# An antibody Fv against a gammaproteobacterial cytoplasmic protein

One arginine stands out on this target, a cytoplasmic protein from Gammaproteobacteria: a long, positively charged side chain that offers a binder both a charge to pair with and a surface to cover. The binder is an antibody Fv, made of a VH and a VL chain. Structures and binding outcomes alike are computed here; none is measured.

Target sequence: MPDYGEKKEQPVADRFLEIPWDALETDILHALVEEFVSREGTDYGSVELSLAEKAEQVISGVKNKRYVILFDQEMQSCHVADKNNWDDSVKRGL

Starting design: VH: EVQLVESGGGLVQPGGSLRLSCAASGYSDDFLNFHWVRQAPGKGLEWVARVGGSDEEPSYNQKFKGRFTLSVDNSKNTAYLQMNSLRAEDTAVYYCAREILDWWGQGTLVTVSS VL: DIQMTQSPSSLSASVGDRVTITCRSSQSLIDKNDIIYLHWYQQKPGKAPKLLIYTADFLASGVPSRFSGSGSGTDFTLTISSLQPEDFATYFCSQSFDEPPTFGQGTKVEIK

The two are predicted to dock like this:
């Protein structure tokens, strides 16, 4: 989440849209999470580890409500965030 | 509601082969990653291999490279572990687990002994 | 391979006690996306491991709230706030940050 400093208002609900994982086809869900995992420059071990395996771990977290998928309407891209932090941000109007 | 059932364990002589099966039920996902994890008597847990999911390429703990082969039959939601050239140190309970190791089967005992 | 070291190897405690088990990894288990790849398992004698906590601090479904996890980086803690008779078991931490996934050696908890 971008830093907001002392600004009076930057409601996260105006920029980010929560995408329910079960509203996505399985292939689409995997592609979105794979892109997210690869975007941050992850350098996982050299032996037989794949973006698909890392994406699957994140997807399992999303299905278990550990994470949430957000669409950034400004950047037009998907992000995976901590579900509790997101819910707290929405509740507080941040 | 999810069940993982291992089978195929038993007594085998050194140098022998054994094929383990892991059947999944109560699962609605189109693709399932299967893991094999083993536990020697009185010892800790050791990851063996992973197979399944959309990429279908198995990956192995290098400790077992060349002796163990994984495959999956997605139409039956079943994974197989083919173990060859078995040694006494391969004696363990072999567990099947899904995804991020969040659900485990009951295990199947493999005993390698003369 | 990432090494996982638990402390203590075993402990005895009374019902109602607060129990703390630590787990240390040989490298950080948090990636640049703040994804945490540390998990805790409970294994009762003769049974398969059962996931208690995933991603350091998130309780798995059906796990009693007396269990909690904390930690970051390389140092992680499992806490049982009020030990119950059914908590007699061996507890393992694991990492899924890198392949092969690896496990701590286990901590046996005995109820006195």
């Amino acid at each position: 989440m971008p830093d907001y400093g002392e600004k009076k208002e930057q409601p996260v609900a105006d920029r980010f849209l929560e995408i329910p994982w079960d509203a996505l086809e399985t292939d689409i869900l995997h592609a979105l999470v794979e892109e997210f995992v690869s975007r941050e420059g992850t350098d996982y071990g050299s032996v037989e580890l794949s973006l698909a395996e890392k994406a699957e771990q994140v997807i399992s977290g999303v299905k278990n409500k550990r994470y949430v998928i957000l669409f950034d309407q400004e950047m037009q891209s998907c992000h995976v965030a901590d579900k509790n932090n997101w819910d707290d941000s929405v509740k507080r109007g941040l | 509601e999810v069940q993982l059932v291992e089978s195929g364990g038993g007594l085998v002589q050194p140098g022998g082969s054994l094929r383990l099966s892991c059947a999944a039920s109560g699962y609605s996902d189109d693709f399932l990653n299967f893991h094999w994890v083993r536990q020697a008597p009185g010892k800790g847990l050791e990851w063996v291999a992973r197979v399944g999911g959309s990429d279908e390429e198995p990956s192995y703990n290098q400790k077992f490279k060349g002796r163990f082969t994984l495959s999956v039959d997605n139409s039956k939601n079943t994974a197989y572990l083919q173990m060859n050239s078995l040694r006494a140190e391969d004696t363990a309970v072999y567990y099947c687990a899904r995804e991020i190791l969040d659900w485990w089967g009951q295990g199947t005992l493999v005993t390698v002994s003369s | 391979d990432i090494q996982m070291t638990q402390s203590p190897s075993s402990l005895s405690a009374s019902v109602g006690d607060r129990v703390t088990i630590t787990c240390r990894s040989s490298q950080s288990l948090i990636d640049k996306n703040d994804i945490i790849y540390l998990h805790w398992y409970q294994q009762k004698p003769g049974k398969a491991p059962k996931l208690l906590i995933y991603t350091a601090d998130f309780l798995a479904s059906g796990v009693p709230s007396r269990f909690s996890g904390s930690g970051s980086g390389t140092d992680f803690t499992l806490t049982i706030s009020s030990l119950q008779p059914e908590d007699f078991a061996t507890y393992f931490c694991s990492q899924s940050f890198d392949e092969p996934p690896t496990f701590g050696q286990g901590t046996k908890v005995e109820i006195k």

Residues are numbered sequentially along each chain. The arginine is target Arg66. In the starting design, VL Asp57 forms a salt bridge with it, VL Thr55 hydrogen-bonds to it, and VL Tyr54 and Phe58 lie against it. Nearby, a target helix carrying Glu53, Glu56 and Gln57 runs beneath both chains. VH Arg50 pairs with Glu53, while VL Glu99 sits close to that same glutamate, acid facing acid. Each mutation below is tried on the working design, the best found so far.

## 1. VH p.Ile100Thr

The predicted affinity conferred by p.Ile100Thr trails that of the working design, which stays as it is. Ile100, in CDR-H3, packs against target Gln57 and Ser60. The model gives no trustworthy placement for the threonine, so its contacts cannot be compared. A likely reason is that threonine, smaller and more polar, offers less hydrophobic surface here.

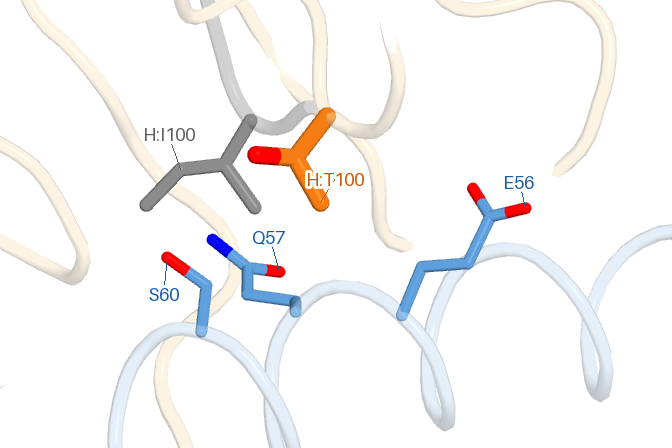
VH p.Ile100Thr near target Glu56, Gln57 and Ser60, with the old side chain in gray, the new one in orange and the target's residues in blue. Each close-up shows one of several predicted models, with close polar atoms joined by dashes; the discussion ignores those that don't recur across predictions.

## 2. VH p.Asn33Ser

With p.Asn33Ser, the binder is predicted to hold the target more firmly, and the mutation enters the working design. Asn33, in CDR-H1, hydrogen-bonds to target Glu56, and the serine keeps that bond. Meanwhile VH Arg50 gains a salt bridge with Glu56. Perhaps the smaller serine leaves the arginine more room to reach this second acid.

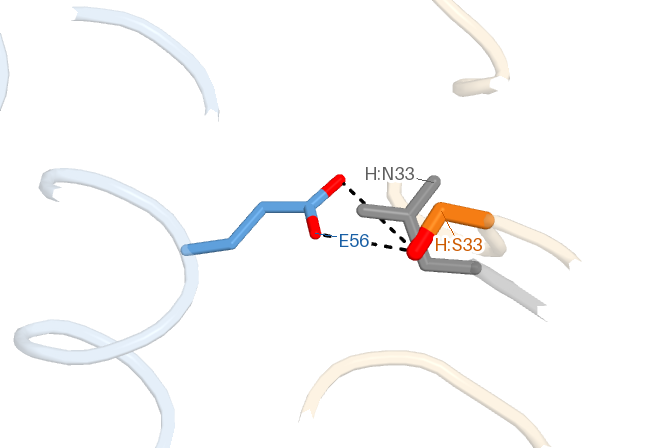
VH p.Asn33Ser beside target Glu56.

## 3. VL p.Tyr37Leu

Once p.Tyr37Leu is introduced, the interaction between binder and target is predicted to weaken, so the tyrosine stays. Tyr37, in CDR-L1, lies against target Gln57; the leucine makes only slight contact with it. VL Asn33 now packs on target Glu40, apparently without making up the difference. Leucine is smaller and lacks the aromatic ring, which probably leaves Gln57 less well covered.

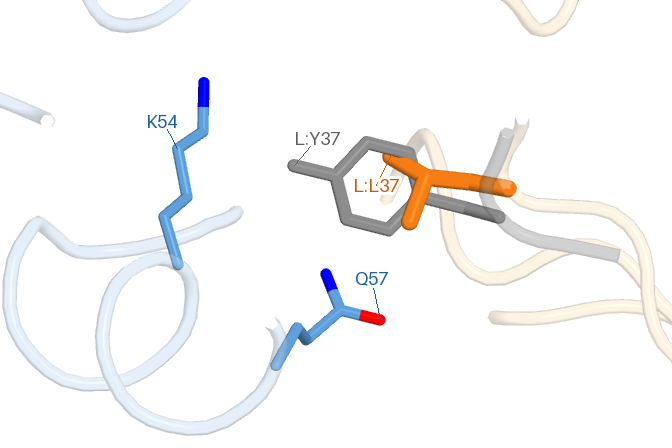
VL p.Tyr37Leu near target Lys54 and Gln57.

## 4. VH p.Phe31Tyr

p.Phe31Tyr is predicted to make no real difference to binding, and the working design keeps its phenylalanine. Phe31, in CDR-H1, packs on target His30. The tyrosine covers both Thr26 and His30 and adds a hydrogen bond to target Asp27, while VH Ser54 gains one to target Glu34. The contacts do not explain why these additions bring no predicted benefit.

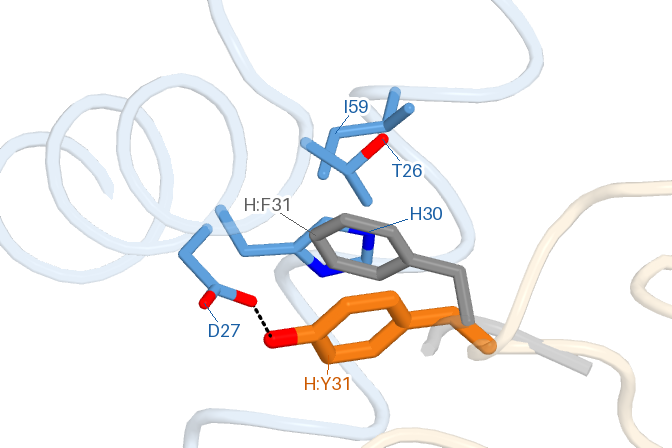
VH p.Phe31Tyr near target Thr26, Asp27, His30 and Ile59.

## 5. VL p.Ile35Thr

The predicted affinity conferred by p.Ile35Thr falls far short of the working design's, so the mutation is dropped. Ile35, in CDR-L1, packs against the aromatic ring of target Tyr67. The threonine's position is too uncertain in the model to read its contacts. Its more polar side chain is probably a poor substitute for isoleucine against that ring.

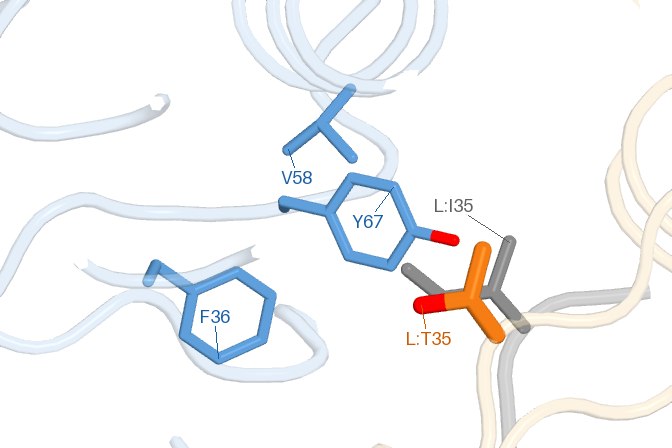
VL p.Ile35Thr near target Phe36, Val58 and Tyr67.

## 6. VL p.Lys32Ile

With p.Lys32Ile, the binder is predicted to hold the target much less firmly, and the lysine is retained. Lys32, in CDR-L1, only grazes target Glu40, Gly41 and Asp43. No reliable pose emerges for the isoleucine. Since two of those three neighbors are acidic, losing a positive charge may matter more than the light contact suggests.

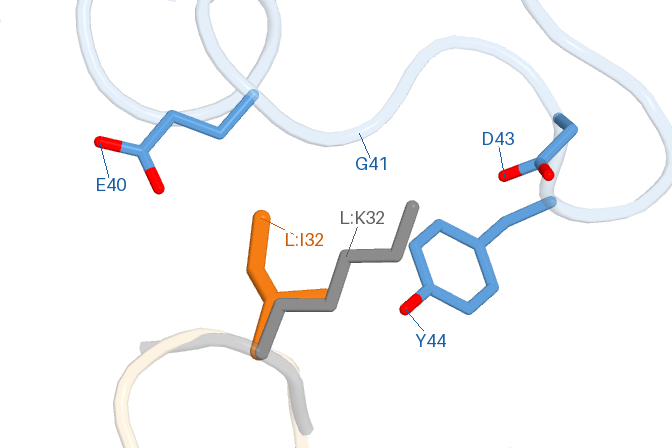
VL p.Lys32Ile near target Glu40, Gly41, Asp43 and Tyr44, with the variant laid onto the earlier design's pose.

## 7. VL p.Tyr54Leu

Once p.Tyr54Leu is introduced, the predicted interaction persists almost unaltered, and the working design does not change. Tyr54, a framework residue, hydrogen-bonds to the backbone of target Gln57 and Gly61 and packs on Gly61 and Arg66. The leucine packs on target Asn64 instead. Elsewhere in VL, Ile35 reaches Val58, the backbone of Ile36 hydrogen-bonds to Tyr67, and Thr55 packs on Arg66. These gains may offset the lost polar contacts.

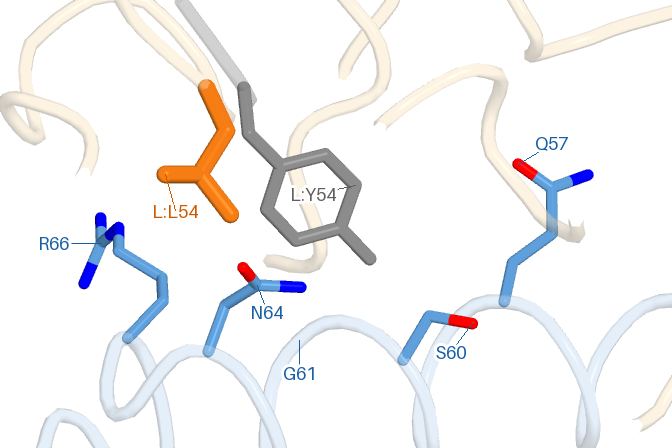
VL p.Tyr54Leu near target Gln57, Ser60, Gly61, Asn64 and Arg66.

## 8. VL p.Glu99Lys

p.Glu99Lys is predicted to improve binding, and it joins p.Asn33Ser in the working design. Glu99, in CDR-L3, sits close to target Glu53, where like charges repel. The lysine packs on target Val47, and VH Asp55 now packs on target Ala52. The likeliest reason for the gain is that the reversed charge removes a repulsion from an acidic stretch of the target.

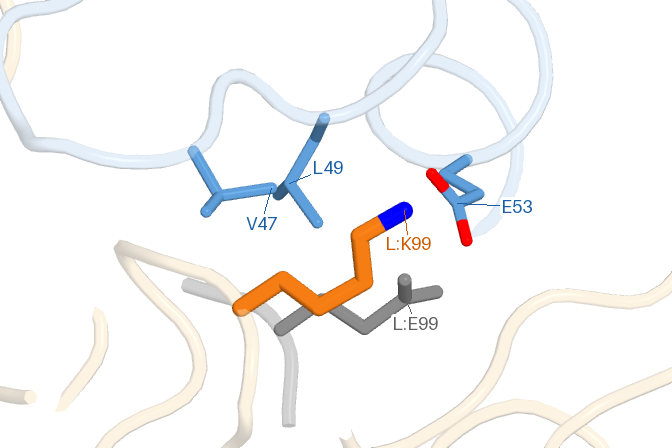
VL p.Glu99Lys near target Val47, Leu49 and Glu53.

## 9. VH p.Phe31Tyr

The predicted affinity conferred by p.Phe31Tyr, tried now on the updated design, about equals that of the working design, which is kept. Here Phe31 packs on target Thr26, Asp27 and His30. The tyrosine still covers Thr26 and His30 but shows no hydrogen bond to Asp27 this time. With two aromatic rings covering much the same surface, a similar result is plausible.

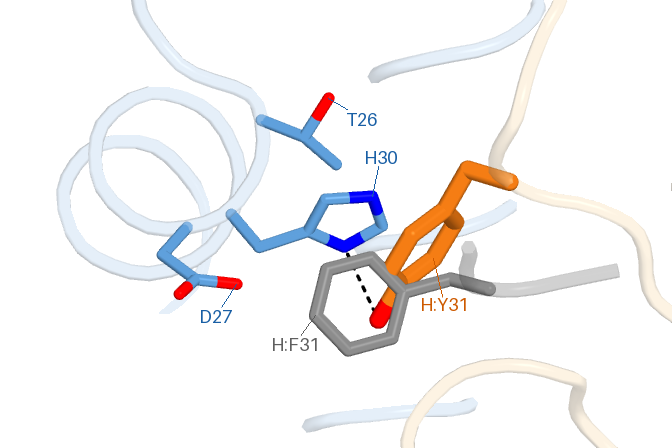
VH p.Phe31Tyr near target Thr26, Asp27 and His30.

## 10. VL p.Tyr37Gln

With p.Tyr37Gln, the binder is predicted to hold the target less firmly, and the tyrosine remains. Its packing on target Gln57 shrinks to a light touch from the glutamine. VH Glu99 gains packing on Glu56 and a salt bridge with Lys63, and VL Lys32 packs on Asp43. Against that, VH Phe31 leaves Thr26, VH Asp55 leaves Ala52, and VH Ser59 loses its hydrogen bond to Glu53. As with leucine, the missing aromatic ring is a likely cause.

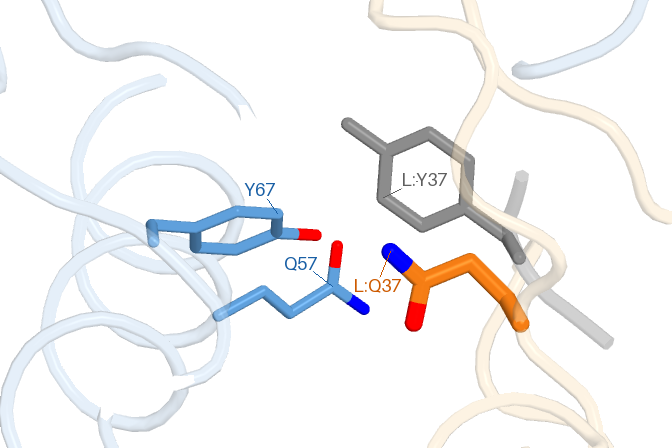
VL p.Tyr37Gln near target Gln57 and Tyr67.

## 11. VL p.Asp31Glu

Once p.Asp31Glu is introduced, the predicted interaction is about as strong as before, and the aspartate stays. Asp31, in CDR-L1, makes only slight contact with target Asp43. The longer glutamate packs on and hydrogen-bonds to Thr42 and forms a salt bridge with Lys54, while VL Asn33 gains a backbone-to-backbone hydrogen bond with Glu40. Yet VH Ser59 loses its hydrogen bond to Glu53, and VL Lys99 its packing on Val47. Gains and losses may roughly cancel.

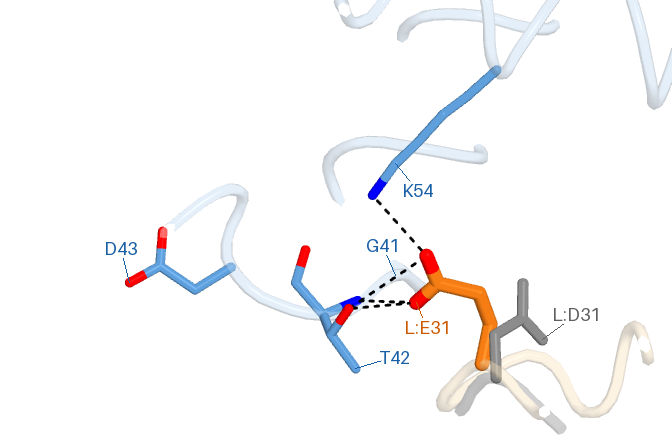
VL p.Asp31Glu near target Gly41, Thr42, Asp43 and Lys54.

## 12. VL p.Lys99Phe

p.Lys99Phe is predicted to impair binding, so the lysine is kept. Its packing on target Val47 gives way to glancing contact between the phenylalanine and Val47 and Leu49. VL Lys32 gains packing on Gly41, and VL Asp98 on Val47. The ring adds bulk and hydrophobic surface but gives up the positive charge near Glu53, which may be what this position needs.

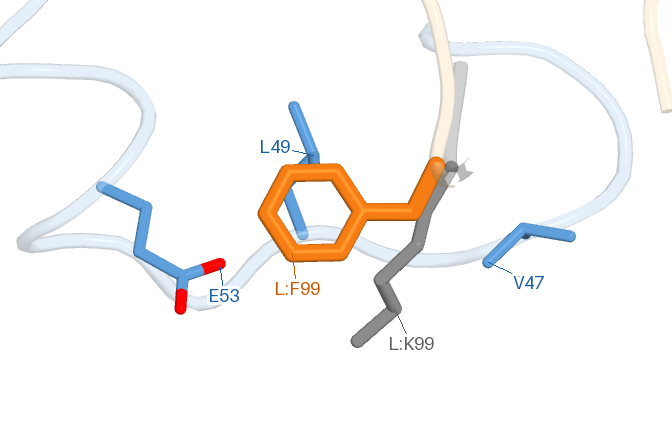
VL p.Lys99Phe near target Val47, Leu49 and Glu53.

## 13. VL p.Phe58Asp

The predicted affinity conferred by p.Phe58Asp trails that of the working design by a wide margin, and the phenylalanine stays. Phe58, in CDR-L2, packs on target Lys65 and Arg66. The aspartate forms a salt bridge with Arg66 but loses that packing. VL Tyr54 gains packing on Asn64, VL Phe97 on Gly45, and VL Asp98 a hydrogen bond to Ser46; VL Lys99 leaves Val47. The new charge pair probably cannot replace the broad aromatic surface.

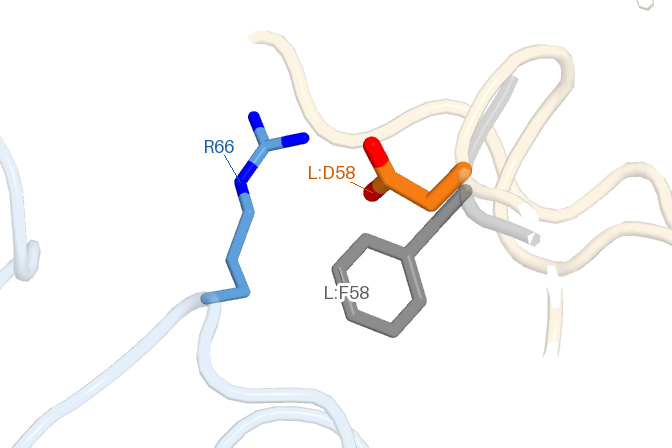
VL p.Phe58Asp near target Arg66, with the old binder laid onto the new pose.

## 14. VL p.Asn33Phe

With p.Asn33Phe, the binder is predicted to hold the target about as firmly as before, and the asparagine remains. Asn33, in CDR-L1, packs on target Phe36; the phenylalanine covers Phe36 and Glu40. In VL, Asp98 packs on target Glu48 and Lys99 hydrogen-bonds to that residue's backbone, but Lys99 leaves Val47 and VH Asp55 leaves Ala52. The wider contact may be offset by these losses.

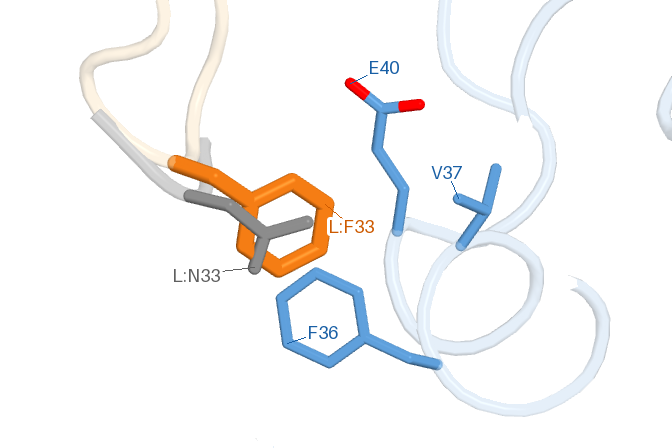
VL p.Asn33Phe near target Phe36, Val37 and Glu40.

## 15. VL p.Ile35Phe

Once p.Ile35Phe is introduced, the interaction between binder and target is predicted to strengthen, and the mutation is carried forward. Ile35 packs on target Tyr67 alone, whereas the phenylalanine reaches Val58, Tyr67 and Val80. VL Lys99 shifts its packing from Val47 to Glu48, and VL Lys32 no longer packs on Glu40. The larger aromatic side chain probably fills this hydrophobic patch better.

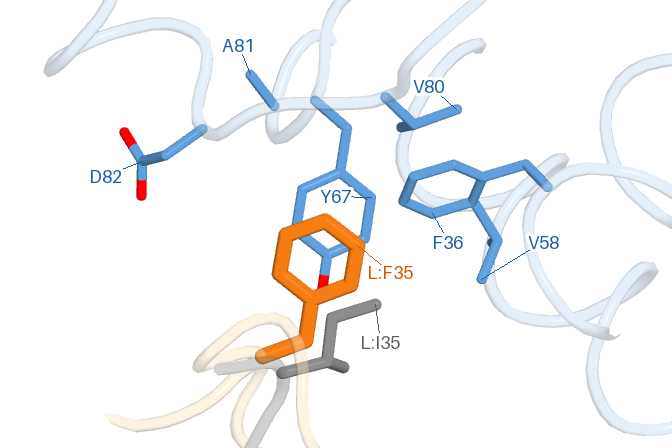
VL p.Ile35Phe near target Phe36, Val58, Tyr67, Val80, Ala81 and Asp82.

## 16. VH p.Gly52Trp

p.Gly52Trp is predicted to make little difference to binding, and the glycine stays. Gly52, in CDR-H2, has no steady contact with the target. The tryptophan packs on target Ala52, Glu53 and Glu56; VH Glu56 also packs on target Ala52, and VH Glu99 on target Glu56. VL Tyr54 loses its hydrogen bond to the backbone of Gly61. The contacts do not settle why so much added surface yields no predicted gain.

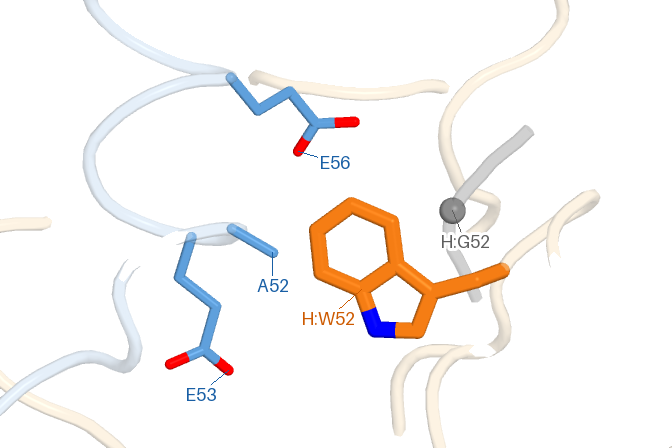
VH p.Gly52Trp near target Ala52, Glu53 and Glu56.

## 17. VH p.Phe31Tyr

The predicted affinity conferred by p.Phe31Tyr, on the current background, again roughly equals that of the working design, which is unchanged. Phe31 has no steady target contact here. The tyrosine packs on target Thr26 and His30 and hydrogen-bonds to Asp27, and VH Ser54 packs on His30. Why these extra contacts add nothing remains unexplained.

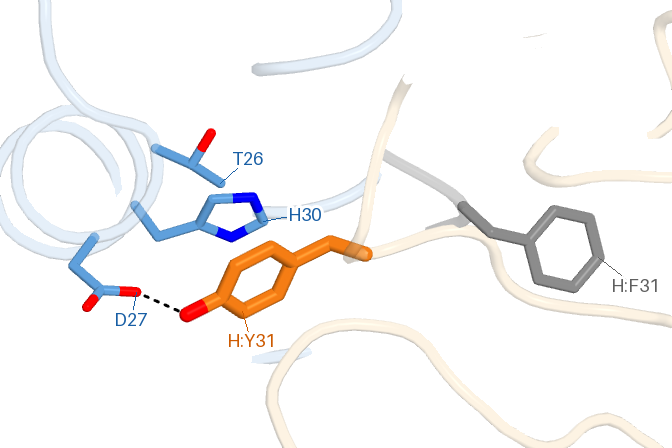
VH p.Phe31Tyr near target Thr26, Asp27 and His30, with the old binder laid onto the new pose.

## The best design

The best design overall is the one reached with VL p.Ile35Phe, which also carries VH p.Asn33Ser and VL p.Glu99Lys. Its predicted binding is far better than the starting design's, though its modelled interface earns only moderate confidence.

Final design: VH: EVQLVESGGGLVQPGGSLRLSCAASGYSDDFLSFHWVRQAPGKGLEWVARVGGSDEEPSYNQKFKGRFTLSVDNSKNTAYLQMNSLRAEDTAVYYCAREILDWWGQGTLVTVSS VL: DIQMTQSPSSLSASVGDRVTITCRSSQSLIDKNDFIYLHWYQQKPGKAPKLLIYTADFLASGVPSRFSGSGSGTDFTLTISSLQPEDFATYFCSQSFDKPPTFGQGTKVEIK

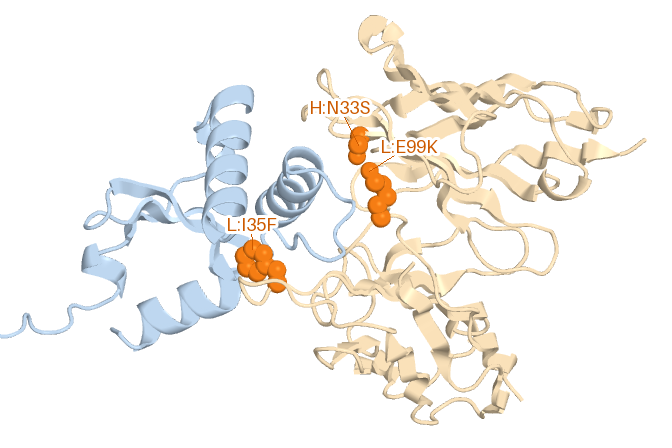
The whole final complex, with the target in pale blue, the binder in pale orange and the side chains that differ from the start as orange spheres.

## What this target wants from a binder

The predictions favor a VL that brings aromatic side chains to the target. At VL 35, facing Tyr67, Val58 and Val80, phenylalanine is preferred to isoleucine, and threonine is strongly disfavored. At VL 37, tyrosine over Gln57 does better than leucine or glutamine. At VL 58, phenylalanine on Lys65 and Arg66 does far better than aspartate, even though aspartate can pair with the arginine; VL Asp57 already serves that role.

Charge seems to matter around the target's acids. Lysine at VL 99 is favored over both glutamate and phenylalanine, and lysine at VL 32 over isoleucine. In VH, serine at position 33 is preferred to asparagine, alongside an Arg50 that can pair with both Glu53 and Glu56, and isoleucine at position 100 is preferred to threonine.

Other positions look tolerant: VH 31 and 52, and VL 31, 33 and 54, accept the changes tried with little predicted effect. Extra contacts there bring no clear gain. What the predictions advise against is an acid at VL 99 beside Glu53, trading aromatic cover for a lone charge at VL 58, and putting a small polar side chain at VL 35 or VH 100, where a hydrophobic one is favored.